Tuning a nanobody against a Rhodobacterales thioesterase

The target is a thioesterase from Rhodobacterales, or possibly one domain of it: MGETEMTRESVIDRLLARVPYVRWLGVTVDRRGDELTAVLPFSDKLIGNPVLPALHGGVTAAFLETTAVLGLLWATLDGRHGLPDGDEGLPRLPKTIDFTVDYLRSGTARDAYARARVVRLGRRYASVQVEAWQDSRDRPFAQANGHFLMPQG

The starting binder is a nanobody: ELQLVESGGGLVQAGGSLTVSCAASGFTSNIFAMGWSRQAPGKERELVAAIVNEKTTAYADTVKGRFTISRDNAKNTLYLQMNSLKPEDTAMYYCAALVLYTGGDDPKLSGYWGQGTQVTVSG

Predicted structure:
Amino acid sequence: MGETEMTRESVIDRLLARVPYVRWLGVTVDRRGDELTAVLPFSDKLIGNPVLPALHGGVTAAFLETTAVLGLLWATLDGRHGLPDGDEGLPRLPKTIDFTVDYLRSGTARDAYARARVVRLGRRYASVQVEAWQDSRDRPFAQANGHFLMPQG
Amino acid sequence: ELQLVESGGGLVQAGGSLTVSCAASGFTSNIFAMGWSRQAPGKERELVAAIVNEKTTAYADTVKGRFTISRDNAKNTLYLQMNSLKPEDTAMYYCAALVLYTGGDDPKLSGYWGQGTQVTVSG
């Protein structure tokens, strides 16, 4: 323990591996400088049956919410400070107060990408916006905003 | 094994309101998400609304502000309140559910759907 520090990358890897629906989704991250891009790799299971568009909506919503939490973790962790300690070497995570997703257009059978923008980060509350795109970040297929309770301690 | 049964469809005048519901029965523990889709004749099925866990809701842009999705976990029933209905809302409305199974080494999401309920908006 004394020689190992919790890093932003380590926390994100632990989150991606630990939460069952995130593991099922197959979400990965691509870090470039200070930007964190969540990637939802294409899989036939995510296209779904043509008669189940609402299930794809649930997958999209879950992807965007996951991206929001990843963005908050990215913004608050830097190895010298961050969120309070929690169970099993993970920090205590922000809790969703509300999160609203807008479906702007149908997604296609391709990888999806998302980024979070932390609009406000206070001691107790945070606001996050998320956009998801496939071909161009300028033409998102879904967007979201939400509010999170930051852990105290 | 989960079964979904929609109800509440019918004929309504433009500008009116209607609530459709979806009762879930059978194995209802671990329902991860529920939602509504719709399909008009000659068109592709489109996403209407979804609720994931208790706190994440999602809406198609075409229904935002007019439709409200809600879920009664005690009754395992999903609702879609539709206000300010328009003729273009005419469609078969389908309920869907995702169940997360965690009992093995790998989690599995399984999808379930109902047979739909018809909503017809006239005028």

The site combines helices, a loop and exposed strand. The nanobody's CDR2 pairs with target F99, V101 and Y103 through backbone hydrogen bonds. Its CDR1 meets target Y21 and A62, while CDR3 reaches the helical residues P20, R23, W24 and L55. Framework side chains cover the target from V51 to A54.

Every structure and effect here is computed, not measured, with effects based on how a prediction model rates the interface. Residues are numbered sequentially along each chain, not by an antibody scheme. Mutations are always in the binder, and each variant is built from and compared with the best design so far.

1. Problem: Is the V52I variant predicted to bind worse than the starting design? Solution: Yes, far worse. Binder V52, in CDR2, rests against target G58, and with isoleucine the complex cannot be modelled reliably. Glycine lets a neighbour come very close to a helix, so there may be no room for even one extra carbon.

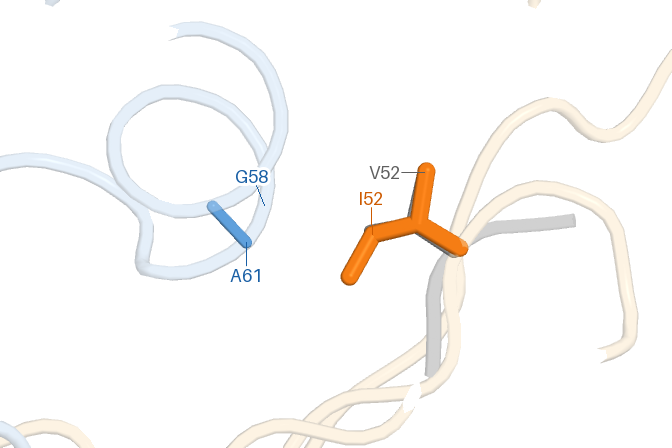
V52I beside target G58 and A61, with the old side chain gray, the new one orange and target residues blue. These views use one predicted model apiece and draw its polar contacts as dashes; a bond that most other predictions lack is treated as absent in the text.

2. Problem: Any predicted binding penalty from V52Y? Solution: Yes, a large one. An aromatic ring replaces the compact valine facing target G58, and no dependable binding arrangement emerges. Crowding against the helix is a plausible cause, though the new contacts are unknown.

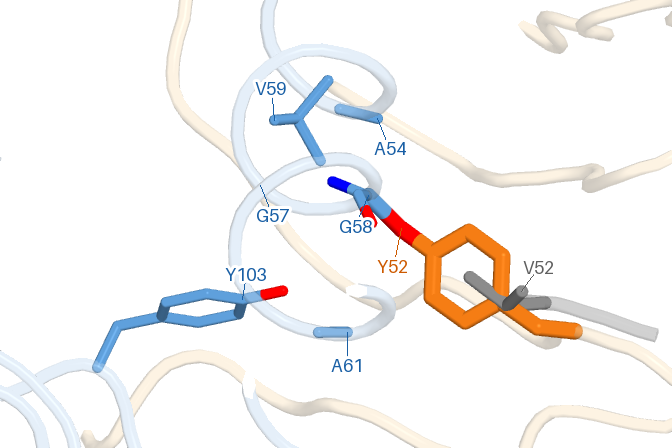
V52Y with nearby target residues, including G57, G58, A61 and Y103.

3. Problem: Does L98Y reduce the binder's modelled affinity? Solution: Yes, it reduces it. Binder L98, in CDR3, makes a hydrophobic contact with target L55. The tyrosine variant's placement is uncertain, but a rigid ring with a polar tip may fit this spot less well than leucine.

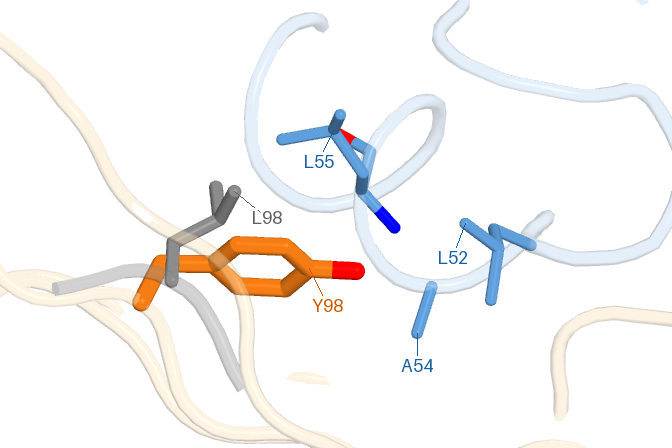
L98Y alongside target L52, A54 and L55.

4. Problem: If the best design so far acquires L98R, which way is binding expected to move? Solution: Downward, most likely. The leucine touching target L55 becomes a long, charged residue, and the model settles on no trustworthy complex. Together with the tyrosine result, this suggests a preference for a moderately sized, nonpolar side chain.

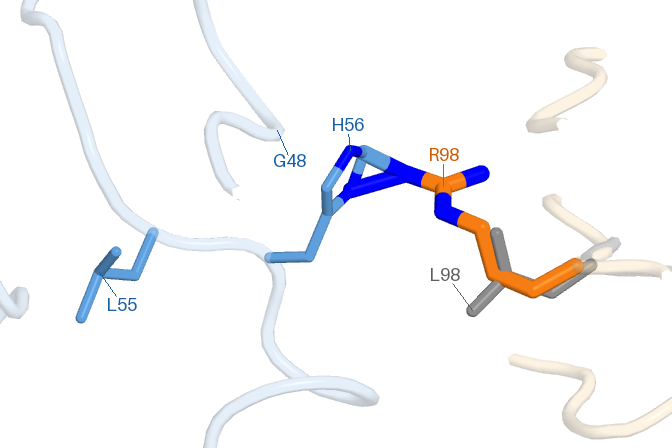
L98R alongside target G48, L55 and H56.

5. Problem: Is the F32Y variant a weaker binder in the prediction? Solution: Yes, weaker. Binder F32, in CDR1, nestles against target Y21 and A62. Tyrosine adds only a hydroxyl, which could be costly to bury there, although the variant's geometry is too uncertain to confirm that.

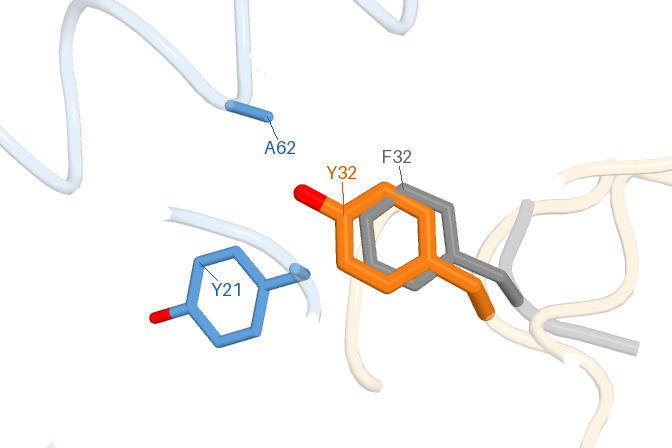
F32Y next to target Y21 and A62.

6. Problem: Does P107W carry a computed binding penalty? Solution: Yes, it does. Binder P107, in CDR3, lies against target P20 and R23, while the tryptophan variant cannot be placed with confidence. Proline is compact and restricts the backbone, so replacing it may disturb both the fit and the loop's shape.

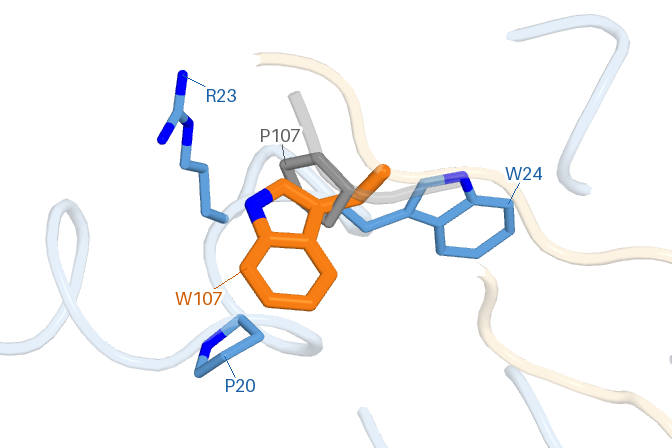
P107W near target P20, R23 and W24.

7. Problem: Does T57F lower the predicted affinity? Solution: No, it raises it, and T57F is carried forward. Threonine and phenylalanine at this CDR2 position make the same backbone hydrogen bonds to target F99 and V101. Elsewhere, binder A96 loses touch with target L55, and binder D106 loses its salt bridge to target R23. These contacts do not explain the gain.

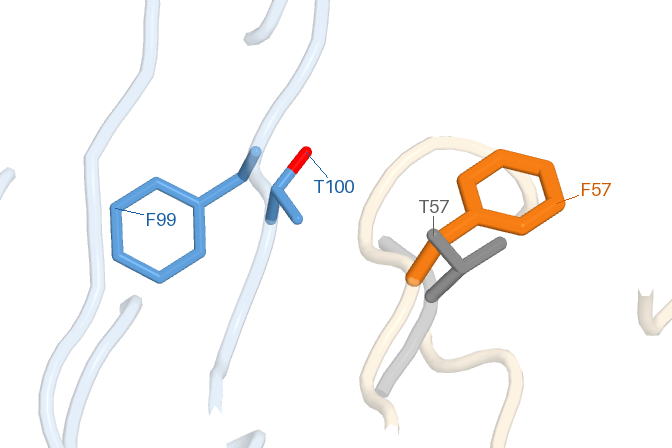
T57F beside target F99 and T100.

8. Problem: Suppose the best design so far gains L109M: where does modelled binding go? Solution: Most likely up, so L109M joins T57F. This CDR3 residue touches target W24 before and after the mutation. Binder P107 now reaches W24 too, and the salt bridge from binder D106 to target R23 returns. Flexible, unbranched methionine may let the loop settle more closely around the tryptophan.

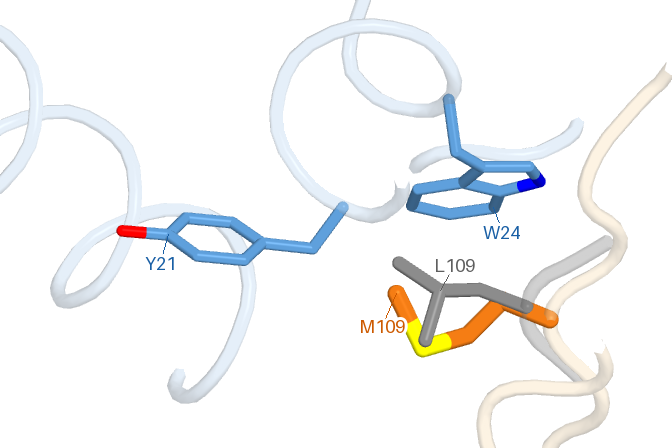
L109M beside target Y21 and W24.

9. Problem: Is the A58G variant expected to bind worse than the best design so far? Solution: No, they are comparable, and alanine stays. Binder A58, in CDR2, sits against target V101 and Y103, which glycine only grazes. Binder V52 also loses contact with target A62. However, binder A50 now meets target Y103, and binder K55 gains a hydrogen bond to the backbone of target T96, so gains and losses may cancel.

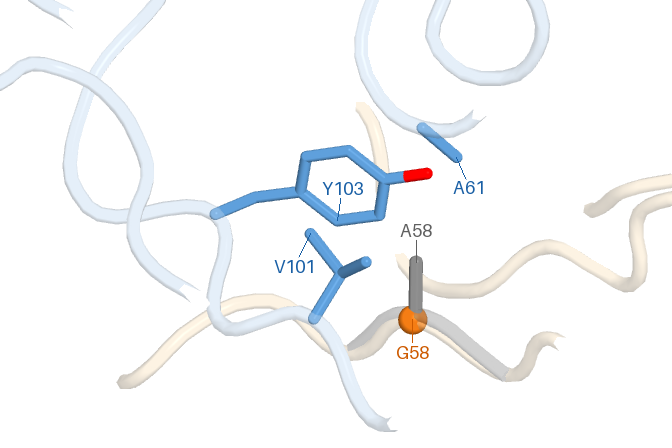
A58G with target A61, V101 and Y103.

10. Problem: Any cost to predicted binding from F32H? Solution: Yes, a heavy one. Histidine keeps the contact with target Y21 but loses the one with A62. Its smaller, more polar ring probably makes a poor substitute in the hydrophobic space that phenylalanine spans.

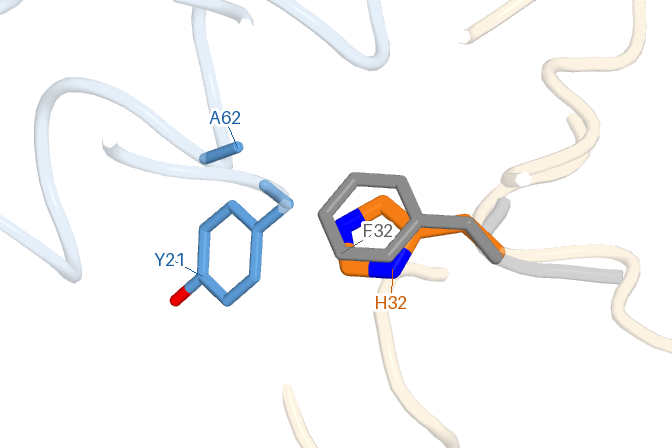
F32H next to target Y21 and A62.

11. Problem: Does N53R weaken the computed affinity? Solution: No, it strengthens it, and N53R is kept along with T57F and L109M. Binder N53, in CDR2, hardly reaches target Y21 and E65. Arginine lies against Y21, hydrogen bonds to it and forms a salt bridge with E65. Its length and positive charge appear well matched to this pairing of an aromatic ring and an acid.

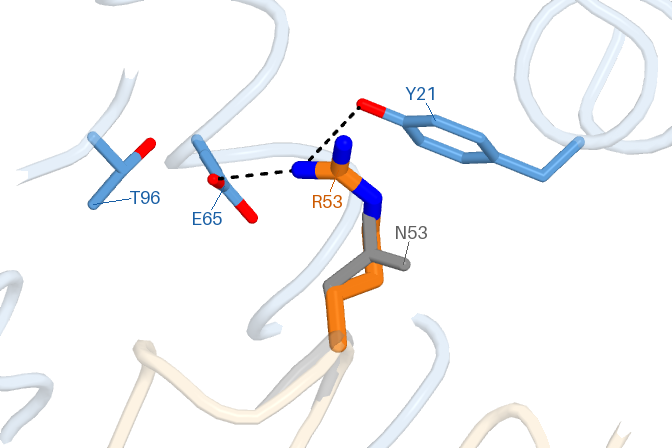
N53R among target Y21, E65 and T96.

12. Problem: With P107Y added to the best design so far, which direction would predicted binding take? Solution: Downward, most likely. Tyrosine still meets target P20 and R23 but gives up proline's contact with W24, and binder D106 loses its salt bridge to R23. As with tryptophan, a bulky aromatic seems less able than proline to hold this loop against the helix.

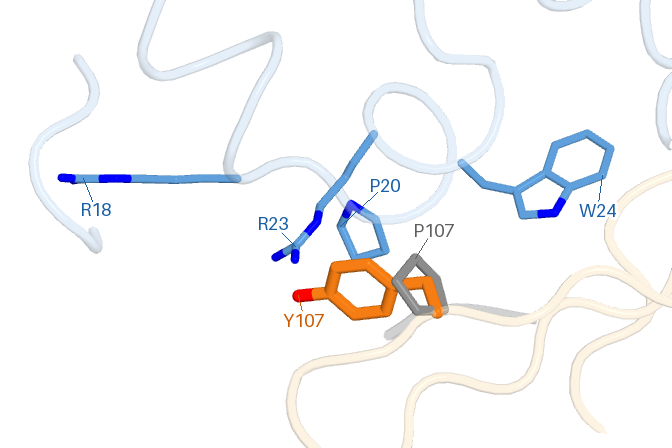
P107Y near target R18, P20, R23 and W24.

13. Problem: Is the V52W variant modelled as a poorer binder? Solution: Yes, far poorer. Valine at this stage touches target G58 and A61. Tryptophan instead meets target Y21, A62 and E65, while binder F32 loses its contact with A62. The large ring apparently cannot fit where valine does and intrudes on its neighbour, consistent with the size limit suggested by isoleucine and tyrosine.

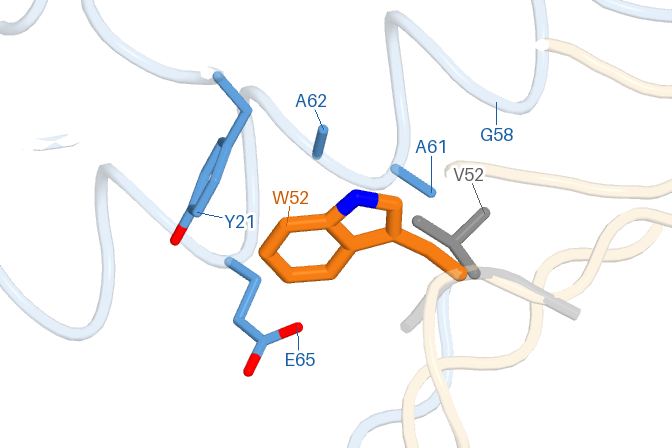
V52W among target Y21, G58, A61, A62 and E65.

14. Problem: Is a binding penalty expected from F32L? Solution: Yes, there is a penalty. Leucine touches target Y21 but not A62, and binder D61 ends up near the similarly negative target D102. Hydrophobicity alone seems insufficient here: the tyrosine, histidine and leucine variants together suggest that phenylalanine's shape and nonpolar surface both matter.

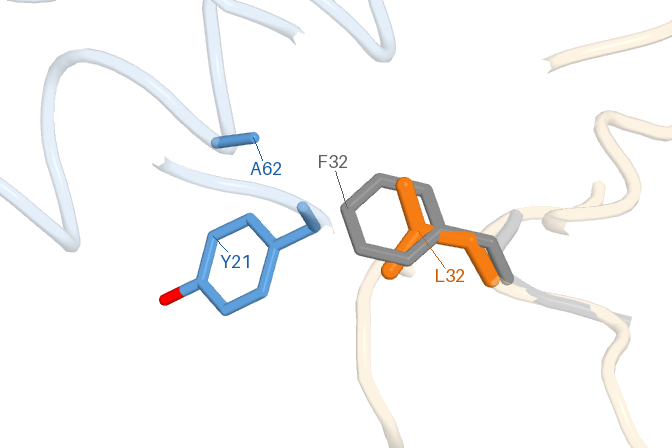
F32L next to target Y21 and A62.

15. Problem: Does A58W reduce the predicted affinity? Solution: Yes, sharply. Tryptophan retains alanine's contacts with target V101 and Y103 and adds G57, but the nanobody shifts on the target. Binder L47 parts from target G57 and Y103, and binder Y59 loses its backbone hydrogen bond to target V101. Although binder L100 gains contact with target P20, the ring probably acts as a wedge that loosens the strand pairing.

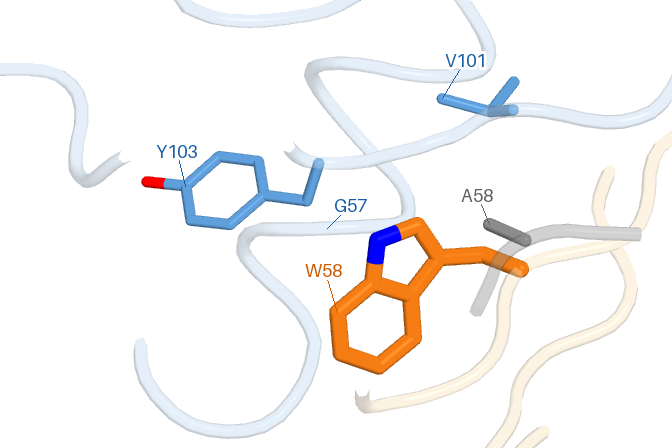
A58W with target G57, V101 and Y103.

The best design overall carries N53R, T57F and L109M, and is predicted to bind far better than the start, with a confidently modelled interface: ELQLVESGGGLVQAGGSLTVSCAASGFTSNIFAMGWSRQAPGKERELVAAIVREKTFAYADTVKGRFTISRDNAKNTLYLQMNSLKPEDTAMYYCAALVLYTGGDDPKMSGYWGQGTQVTVSG

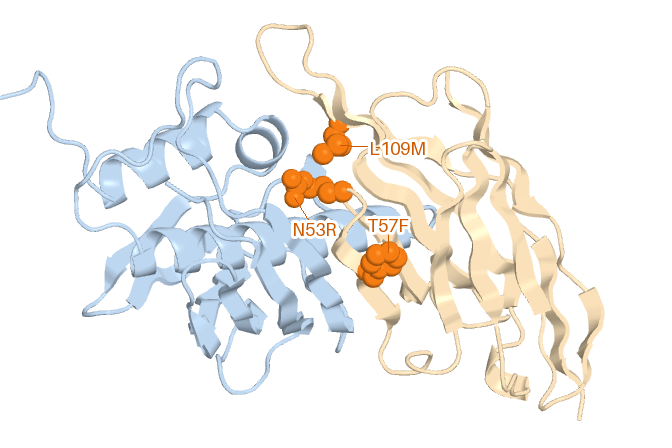
The final complex, with the target pale blue, the binder pale orange and the side chains changed by N53R, T57F and L109M as orange spheres.

So what does this target want from a binder? The predictions favor a CDR2 backbone paired with target F99, V101 and Y103, supported by framework contacts from binder R45, L47, K64 and W113. Within CDR2, they favor arginine at 53 to reach target Y21 and E65, compact valine at 52 against the helix, and alanine or glycine at 58. Phenylalanine is preferred to threonine at binder position 57, for reasons the contacts leave open.

In the binder's other loops, the predictions favor phenylalanine at 32 spanning target Y21 and A62, leucine at 98 against target L55, and proline at 107 with methionine at 109 around target W24. They argue against extra bulk at binder positions 52 and 58, large aromatics at 107, tyrosine or arginine at 98, and even close substitutes for F32.